# What Makes a Nanobody Fit This Zinc-Ribbon Domain?

The target is a zinc ribbon domain-containing protein.

Target sequence: MSYRPIISNVEEASNNEKDGLYEFIFYLADGTECRTFYNRYPEWKMTNITRLQKTPCPVCRKDFICRCMESFRDNLQQQVIDNEWLEKAIVK

Starting nanobody, numbered sequentially along the chain: QVQLQESGGGLVQAGGSLRLSCAASGNTSRVLEMGWYRQAPGKEREFVAGIFLTSTRYADSVKGRFTISRDNAKNTVYLQMNSLKPEDTAVYYCAAKRLFAKSPYWGQGTQVTVSS

Everything below is predicted in silico, structures and rankings alike, from a model's own judgement of the interface; nothing has been measured.

## 1. How does L32G + R98L affect this binder compared with the reference?

The reference is the best design so far, here the starting nanobody. Its Leu32, in CDR1, rests against the target's Glu87 and Ile90, both on a helix. Its Arg98, in CDR3, forms a salt bridge with the target's Glu84.

The double mutant probably underperforms the reference, so the start is kept. The model settles on no reliable pose, so new contacts can't be read. A likely reason is that Gly32 has no side chain to cover Ile90 and Leu98 has no charge to pair with Glu84, though the two losses can't be separated.

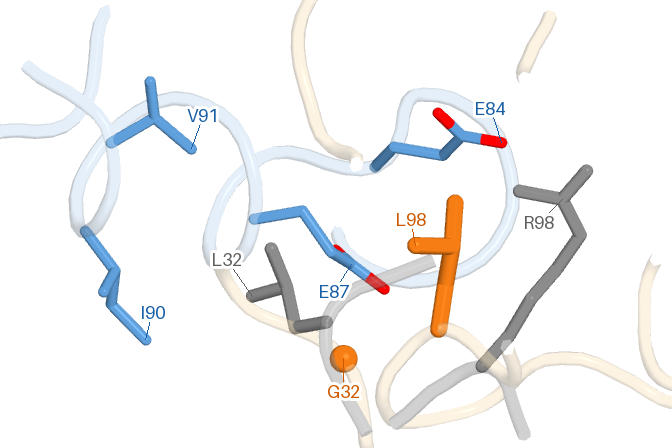
Close-up of L32G and R98L with target residues Glu84, Glu87, Ile90 and Val91; the old side chains are gray, the new ones orange and the target's residues blue. Throughout, dashed lines are the polar contacts of just the one model drawn; the text counts only contacts that most of the models share.

## 2. Should L99D be considered a gain-of-binding mutation?

Leu99 sits in CDR3 of the binder and nestles against the target's Trp44, Leu86 and Glu87.

No, it is predicted to lose binding, and the reference stays as it was. The pose is too uncertain to show what Asp99 touches. The mutation stands alone, so the loss is its own: a negative charge probably suits neither the greasy Trp44 and Leu86 nor the acidic Glu87.

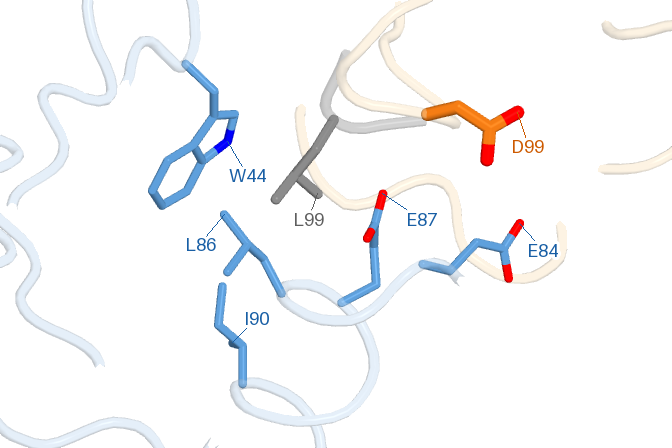
Close-up of L99D with target residues Trp44, Glu84, Leu86, Glu87 and Ile90.

## 3. The L99F variant is a better binder than the reference: agree or disagree?

The same Leu99 is replaced, this time by a side chain that is also hydrophobic but larger and aromatic. The contacts at stake are again the target's Trp44, Leu86 and Glu87.

Disagree; it is predicted to bind worse, and the reference is unchanged. No trustworthy pose emerges for Phe99. Since greasiness is retained, the bulk or shape of the ring is the likelier problem.

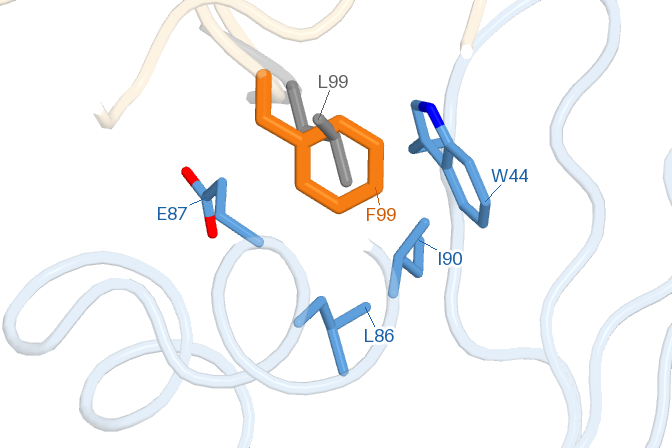
Close-up of L99F with target residues Trp44, Leu86, Glu87 and Ile90.

## 4. Better, worse or tie: which tag fits R30I?

Arg30, in CDR1, lies against the target's Glu84, Glu87 and Lys88. Its positive charge is close to that of Lys88.

Better, by the model's prediction, and R30I is carried forward into the reference. Ile30 still touches Glu87 and Lys88, and its backbone now hydrogen-bonds to Glu84. The gain probably comes from removing the repulsion between Arg30 and Lys88 while keeping a side chain large enough to cover the surface.

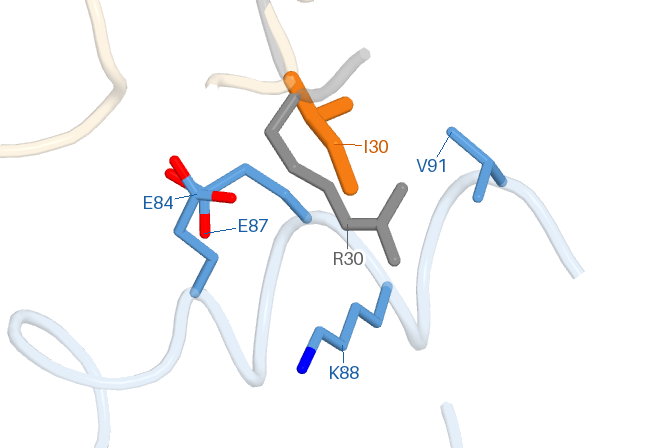
Close-up of R30I with target residues Glu84, Glu87, Lys88 and Val91.

## 5. How does L32T + S55H affect this binder compared with the reference?

Leu32 still covers the target's Glu87 and Ile90. Ser55, in CDR2, hydrogen-bonds to the target's Glu17, which lies in a loop.

The pair probably underperforms the reference by a large margin, and it is dropped. Neither new residue has a dependable pose. Thr32 is smaller and more polar than leucine, so it probably covers Ile90 less well; how much His55 adds to the damage is unknown.

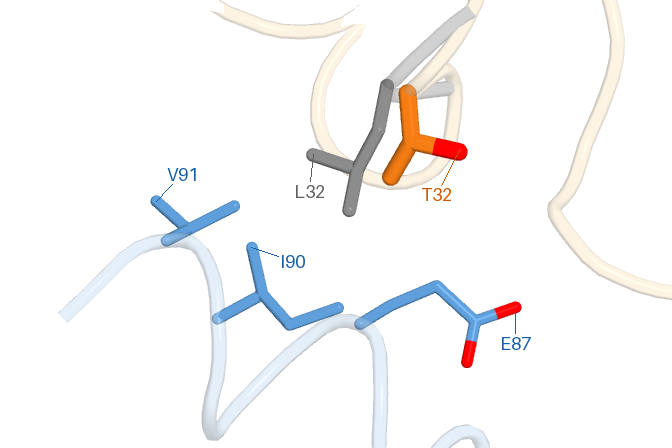
Close-up of L32T with target residues Glu87, Ile90 and Val91.

## 6. Should I30R + L99T be considered a gain-of-binding variant?

I30R restores the starting residue in place of Ile30, which touches Glu87 and Lys88 and hydrogen-bonds to Glu84 through its backbone. L99T changes the leucine held against the target's Trp44, Leu86 and Glu87.

No, it is predicted to lose a great deal of binding, and the reference keeps Ile30 and Leu99. The model gives no clear pose. Arg30 brings its positive charge back near Lys88, which fits the result of step 4. Thr99, smaller and more polar than leucine, may add to the loss, but its share isn't isolated.

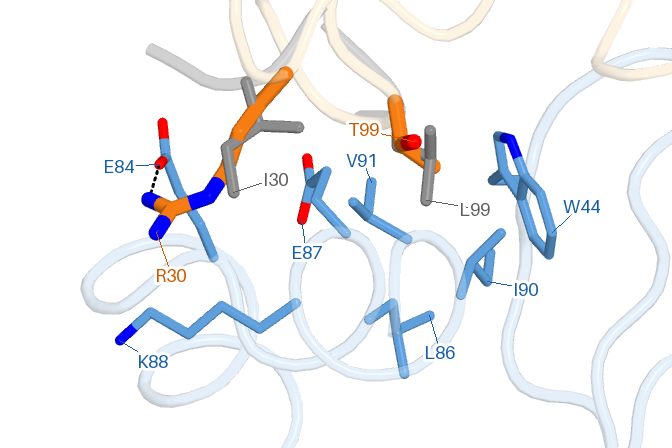
Close-up of I30R and L99T with target residues Trp44, Glu84, Leu86, Glu87, Lys88, Ile90 and Val91.

## 7. The F52L + L53F variant is a better binder than the reference: agree or disagree?

These CDR2 neighbors effectively trade side chains. Phe52 lies against the target's Arg40 and Trp44, while Leu53 touches Ile90.

Disagree; it is predicted to bind far worse, and the reference stands. The new side chains can't be placed with confidence. The trade takes the aromatic ring away from position 52, where it probably suits Trp44 and Arg40, but Phe53 could equally be at fault.

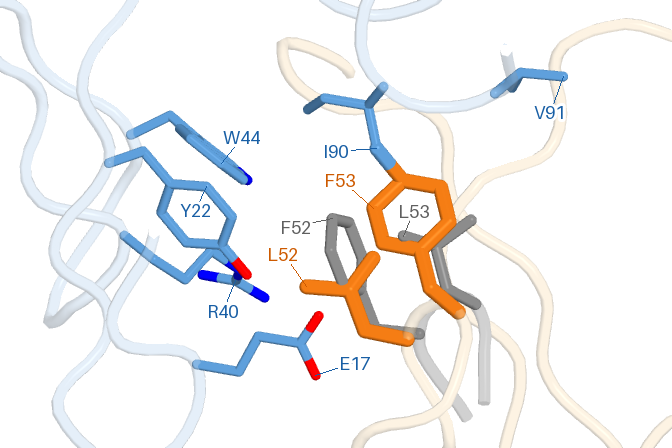
Close-up of F52L and L53F with target residues Glu17, Tyr22, Arg40, Trp44, Ile90 and Val91.

## 8. Better, worse or tie: which tag fits S29A?

Ser29, in CDR1, sits at the rim of the interface and only just reaches the target's Glu84.

A tie, as predicted, so the reference isn't replaced. Ala29 grazes Glu84 much as serine did. Elsewhere, Leu99 loses its contact with Leu86, without a visible cost in the ranking. The serine's hydroxyl probably contributes little here.

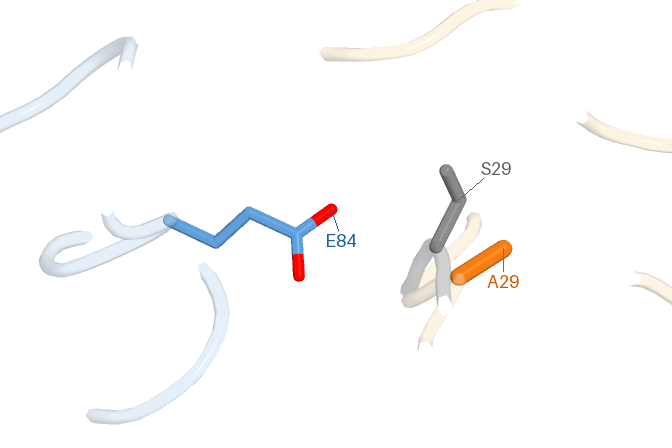
Close-up of S29A with target residue Glu84.

## 9. How does L32F + R98N affect this binder compared with the reference?

Leu32 covers the target's Glu87 and Ile90. Arg98 lies along Glu84 and forms a salt bridge with it.

The variant probably falls far short of the reference, which is retained. No pose is firm enough to describe. Asn98 is polar but uncharged, so it can't replace the salt bridge to Glu84, a plausible source of loss. Whether Phe32 also hurts can't be told from this pair.

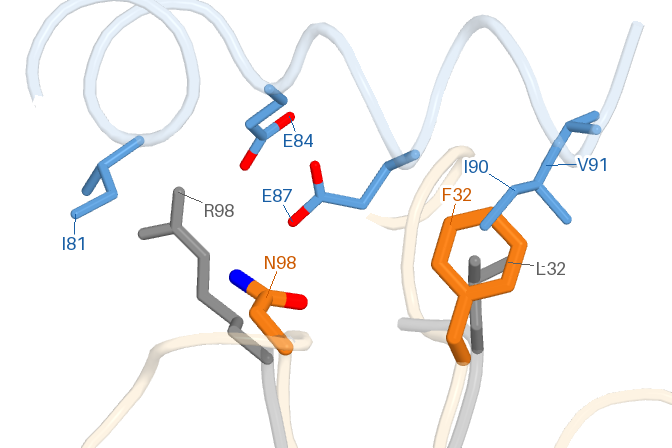
Close-up of L32F and R98N with target residues Ile81, Glu84, Glu87, Ile90 and Val91.

## 10. Should R57I + L99I be considered a gain-of-binding variant?

Arg57, in CDR2, places its positive charge near the target's Arg40. Leu99 keeps its place against Trp44, Leu86 and Glu87.

No, it is predicted to lose binding, and the reference holds. This time the pose is readable. Ile99 keeps all three of leucine's contacts, and Ile57 makes no lasting one. Arg98 gains a salt bridge with Glu87 and a hydrogen bond to the backbone of Ile81. Ile30, however, gains contact with Glu84 but loses its backbone hydrogen bond there and its contacts with Glu87 and Lys88. That disturbance in CDR1 may explain the loss, though why it follows from these mutations is unclear.

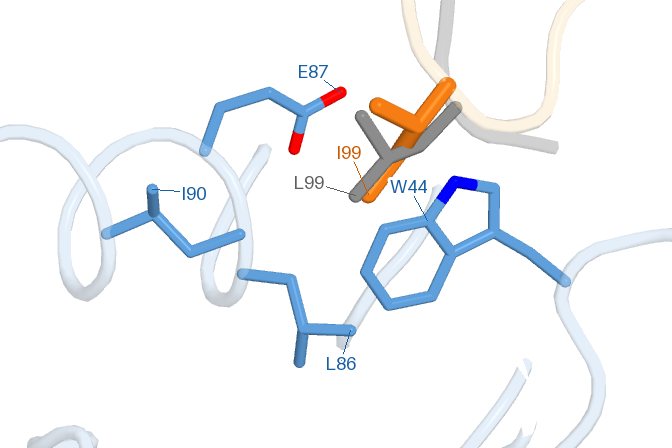
Close-up of L99I with target residues Trp44, Leu86, Glu87 and Ile90.

## 11. The S29H + F52Y variant is a better binder than the reference: agree or disagree?

Ser29 only skims the target's Glu84. Phe52 holds its ring against Arg40 and Trp44.

Disagree; it is predicted to bind far worse, and neither mutation is kept. The pose is too unsure to reveal new contacts. Tyr52 keeps an aromatic ring and His29 is much larger than serine, but nothing here shows which of them does the harm.

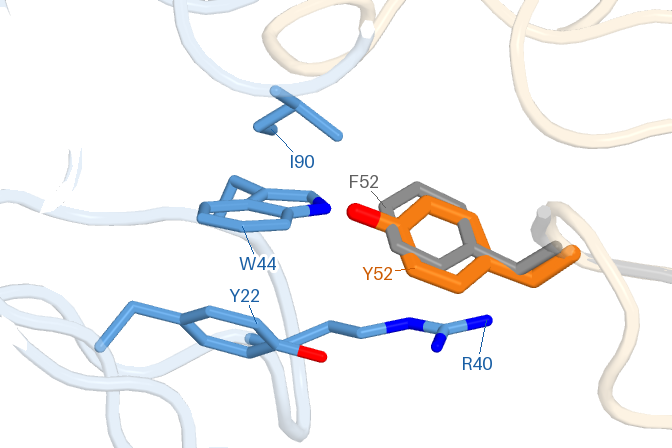
Close-up of F52Y with target residues Tyr22, Arg40, Trp44 and Ile90.

## 12. Better, worse or tie: which tag fits R98K + L99M?

Both mutations fall in CDR3. Arg98 pairs with the target's Glu84, and Leu99 rests against Trp44, Leu86 and Glu87.

Better, by prediction, and both mutations enter the reference. Lys98 keeps the positive charge and now forms salt bridges with both Glu84 and Glu87. Met99 holds the same three contacts as leucine. The second salt bridge is a likely contributor, but the pair was tried together, so neither mutation earns the credit alone.

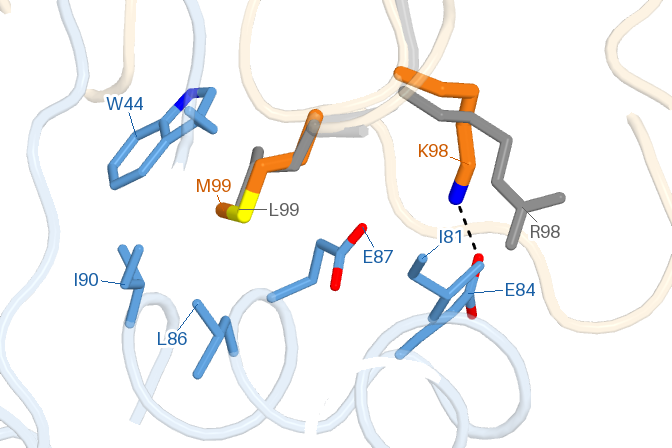
Close-up of R98K and L99M with target residues Trp44, Ile81, Glu84, Leu86, Glu87 and Ile90.

## 13. How does F52L + M99H affect this binder compared with the reference?

Phe52 lies against the target's Arg40 and Trp44. Met99 shares Trp44 and also touches Leu86 and Glu87.

The variant probably underperforms the reference badly and is set aside. Its contacts can't be modelled with confidence. Leu52 lacks an aromatic ring and His99 is more polar than methionine, so both sides of Trp44's surroundings may suffer, in unknown proportion.

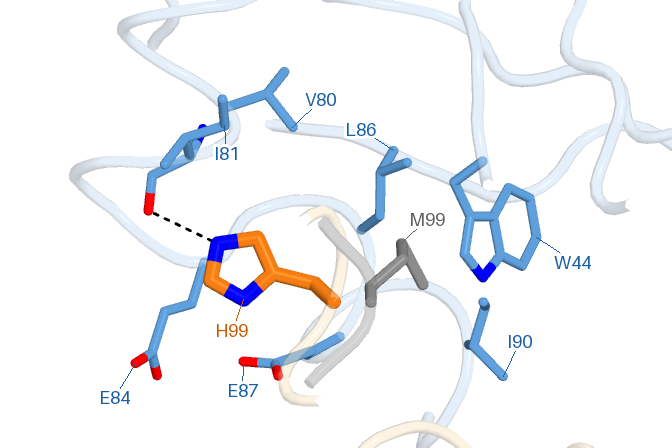
Close-up of M99H with target residues Trp44, Val80, Ile81, Glu84, Leu86, Glu87 and Ile90.

## 14. Should S29G + S55G be considered a gain-of-binding variant?

Ser29 has only a marginal contact with the target's Glu84. Ser55 hydrogen-bonds to Glu17.

No, it is predicted to lose binding, and the reference keeps both serines. Gly29 still grazes Glu84, but Gly55 touches nothing steadily. Ile30 gains Glu84 and Val31 gains Glu87, while Leu32 loses both Glu87 and Ile90, and Phe52 loses Arg40. The missing hydrogen bond and the weaker hold of Leu32 probably outweigh the gains.

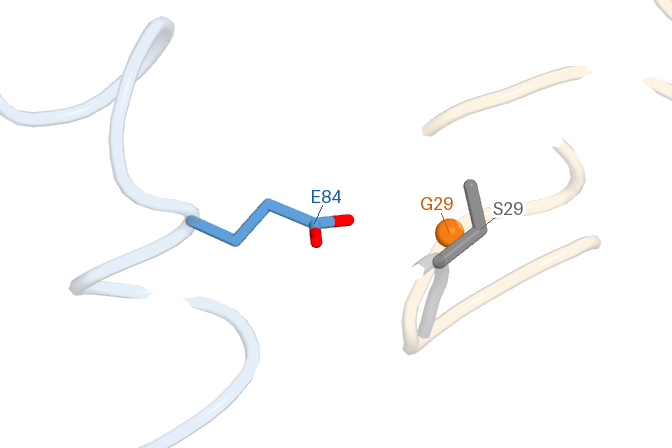
Close-up of S29G with target residue Glu84.

## 15. The T28V + F52Y variant is a better binder than the reference: agree or disagree?

Thr28, at the edge of CDR1, has a faint contact with the target's Glu84. Phe52 lies against Arg40 and Trp44.

Disagree; it is predicted to be about equal, so the reference is left alone. Val28 loses the faint contact, while Tyr52 keeps both of phenylalanine's. An aromatic ring at position 52 is probably what matters, with or without a hydroxyl. That makes S29H the likelier culprit in step 11, although the reference has changed since then.

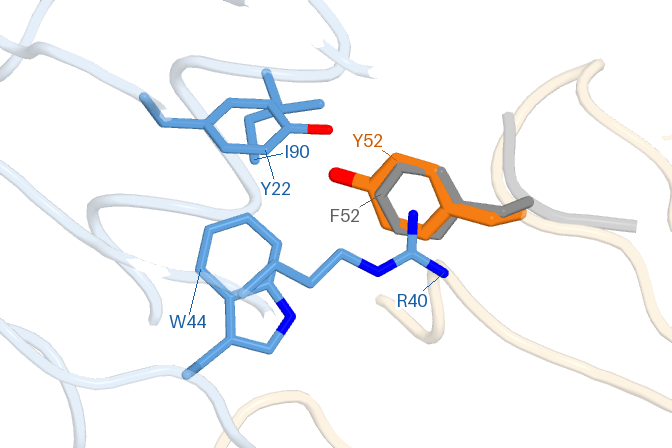
Close-up of F52Y with target residues Tyr22, Arg40, Trp44 and Ile90.

## 16. Better, worse or tie: which tag fits F52V + F100A?

Phe52 covers the target's Arg40 and Trp44. Phe100, in CDR3, has the broadest reach of any binder residue, touching Tyr38, Trp44, Gln77, Val80, Ile81 and Leu86.

Worse, and by a wide margin in the prediction; the reference is unchanged. No reliable pose remains. Both mutations replace a ring with a small side chain, and alanine is probably far too small to fill the space Phe100 occupies, but the shares aren't separated.

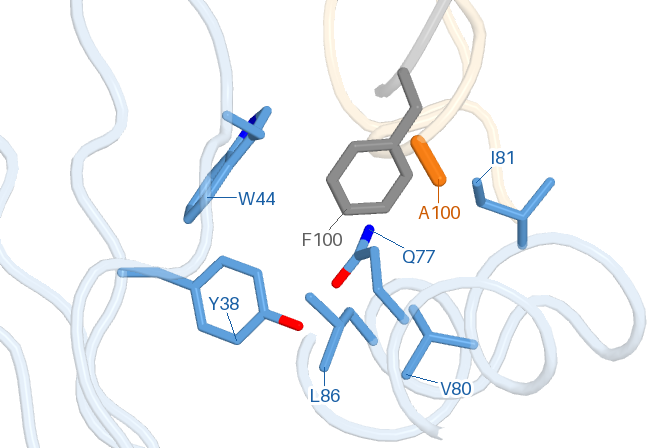
Close-up of F100A with target residues Tyr38, Trp44, Gln77, Val80, Ile81 and Leu86.

## 17. How does L32P + L53P affect this binder compared with the reference?

Leu32 touches the target's Glu87 and Ile90, and Leu53 also leans on Ile90.

The double proline variant probably underperforms the reference, and it goes no further. Pro32 touches Glu87 and Val91, and Pro53 keeps Ile90. Ile30 gains Val91, and Phe52 gains Tyr22 and Ile90. Against these gains, Lys98 loses its salt bridge with Glu87, which may be the costlier change.

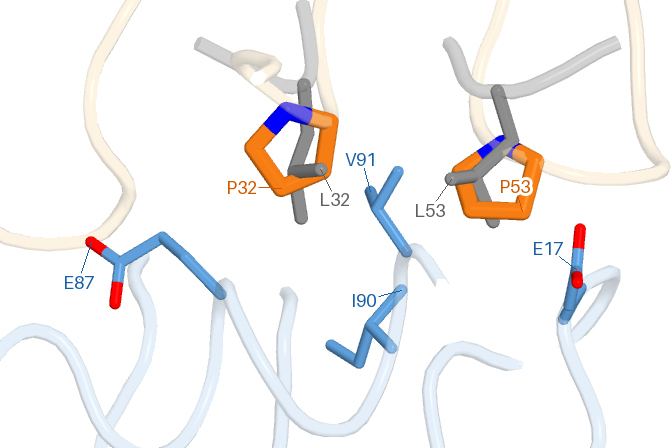
Close-up of L32P and L53P with target residues Glu17, Glu87, Ile90 and Val91.

## 18. Should S29Y + V31I be considered a gain-of-binding variant?

Ser29 makes only slight contact with the target's Glu84, and its CDR1 neighbor Val31 has no steady contact at all.

Yes, it is predicted to gain binding, and both mutations join the reference. Tyr29 now lies firmly against Glu84, and Ile30 and Lys98 also gain contact with that residue. Ile31 still touches nothing steadily. The larger Tyr29 probably helps by covering more of Glu84, but V31I came with it and can't be ruled out as a contributor.

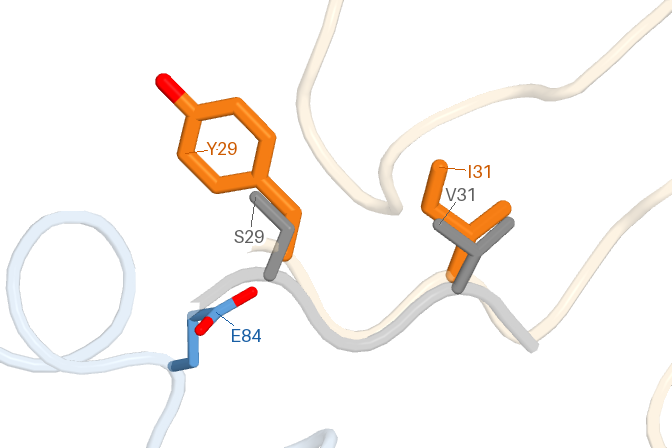
Close-up of S29Y and V31I with target residue Glu84.

## 19. The L53V variant is a better binder than the reference: agree or disagree?

Leu53, in CDR2, rests against the target's Ile90.

Disagree; it is predicted to be about equal, and the reference keeps leucine. Val53 is shorter and only brushes Ile90. Leu32 also covers Ile90, which may be why the weaker contact costs little.

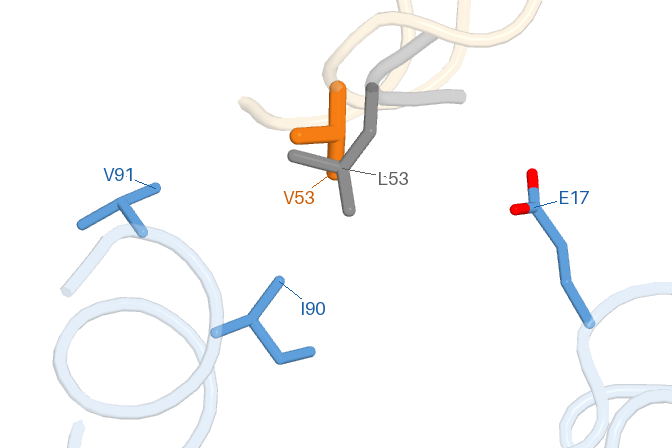
Close-up of L53V with target residues Glu17, Ile90 and Val91.

## Which design comes out on top, and what does this target want?

The best design is the one from step 18, carrying S29Y + R30I + V31I + R98K + L99M. It is predicted to bind far better than the start, with a confidently modelled interface.

Final sequence: QVQLQESGGGLVQAGGSLRLSCAASGNTYIILEMGWYRQAPGKEREFVAGIFLTSTRYADSVKGRFTISRDNAKNTVYLQMNSLKPEDTAVYYCAAKKMFAKSPYWGQGTQVTVSS

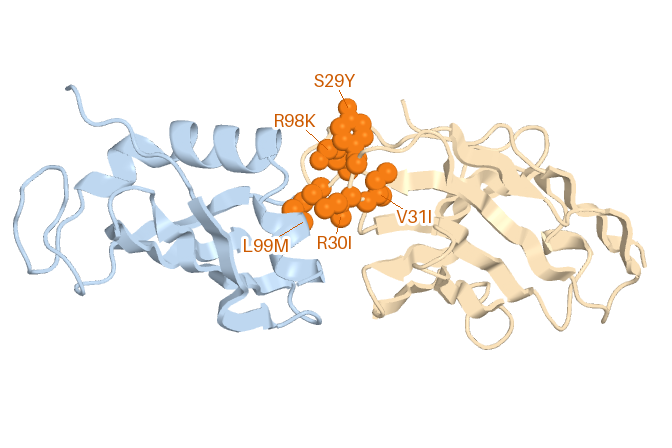
The whole final complex, with the target in pale blue, the binder in pale orange and the side chains that differ from the start as orange spheres.

The predictions favor a binder that combines greasy contacts with well-placed charge. Position 30 wants an uncharged, hydrophobic side chain beside the target's Lys88; isoleucine beats arginine there on its own. Position 98 appears to want a positive charge facing Glu84 and Glu87: lysine appears in a winning pair, while leucine and asparagine appear only in losing ones.

Position 99 is demanding. Aspartate and phenylalanine each fail alone, and methionine succeeds alongside Lys98. Isoleucine keeps the contacts yet sits in a losing pair, so touching the right residues isn't enough.

Position 52 favors an aromatic ring against Arg40 and Trp44, and tyrosine can stand in for phenylalanine. Phe100 is best left alone, given its wide contacts, though its only replacement was tested with another mutation. Leu32 is also best kept: glycine, threonine, phenylalanine and proline all appear in losing pairs, never alone. Position 53 is more forgiving, since valine does about as well as leucine.

At position 29, alanine changes little, while tyrosine comes with a gain. Glu33, never mutated, forms a salt bridge with Arg40 and is worth preserving. Ser55 is a cautious keep, because both of its replacements came in losing pairs. Above all, the predictions advise against positive charge beside Lys88, negative charge beside Glu87, and small side chains in place of the large aromatic ones.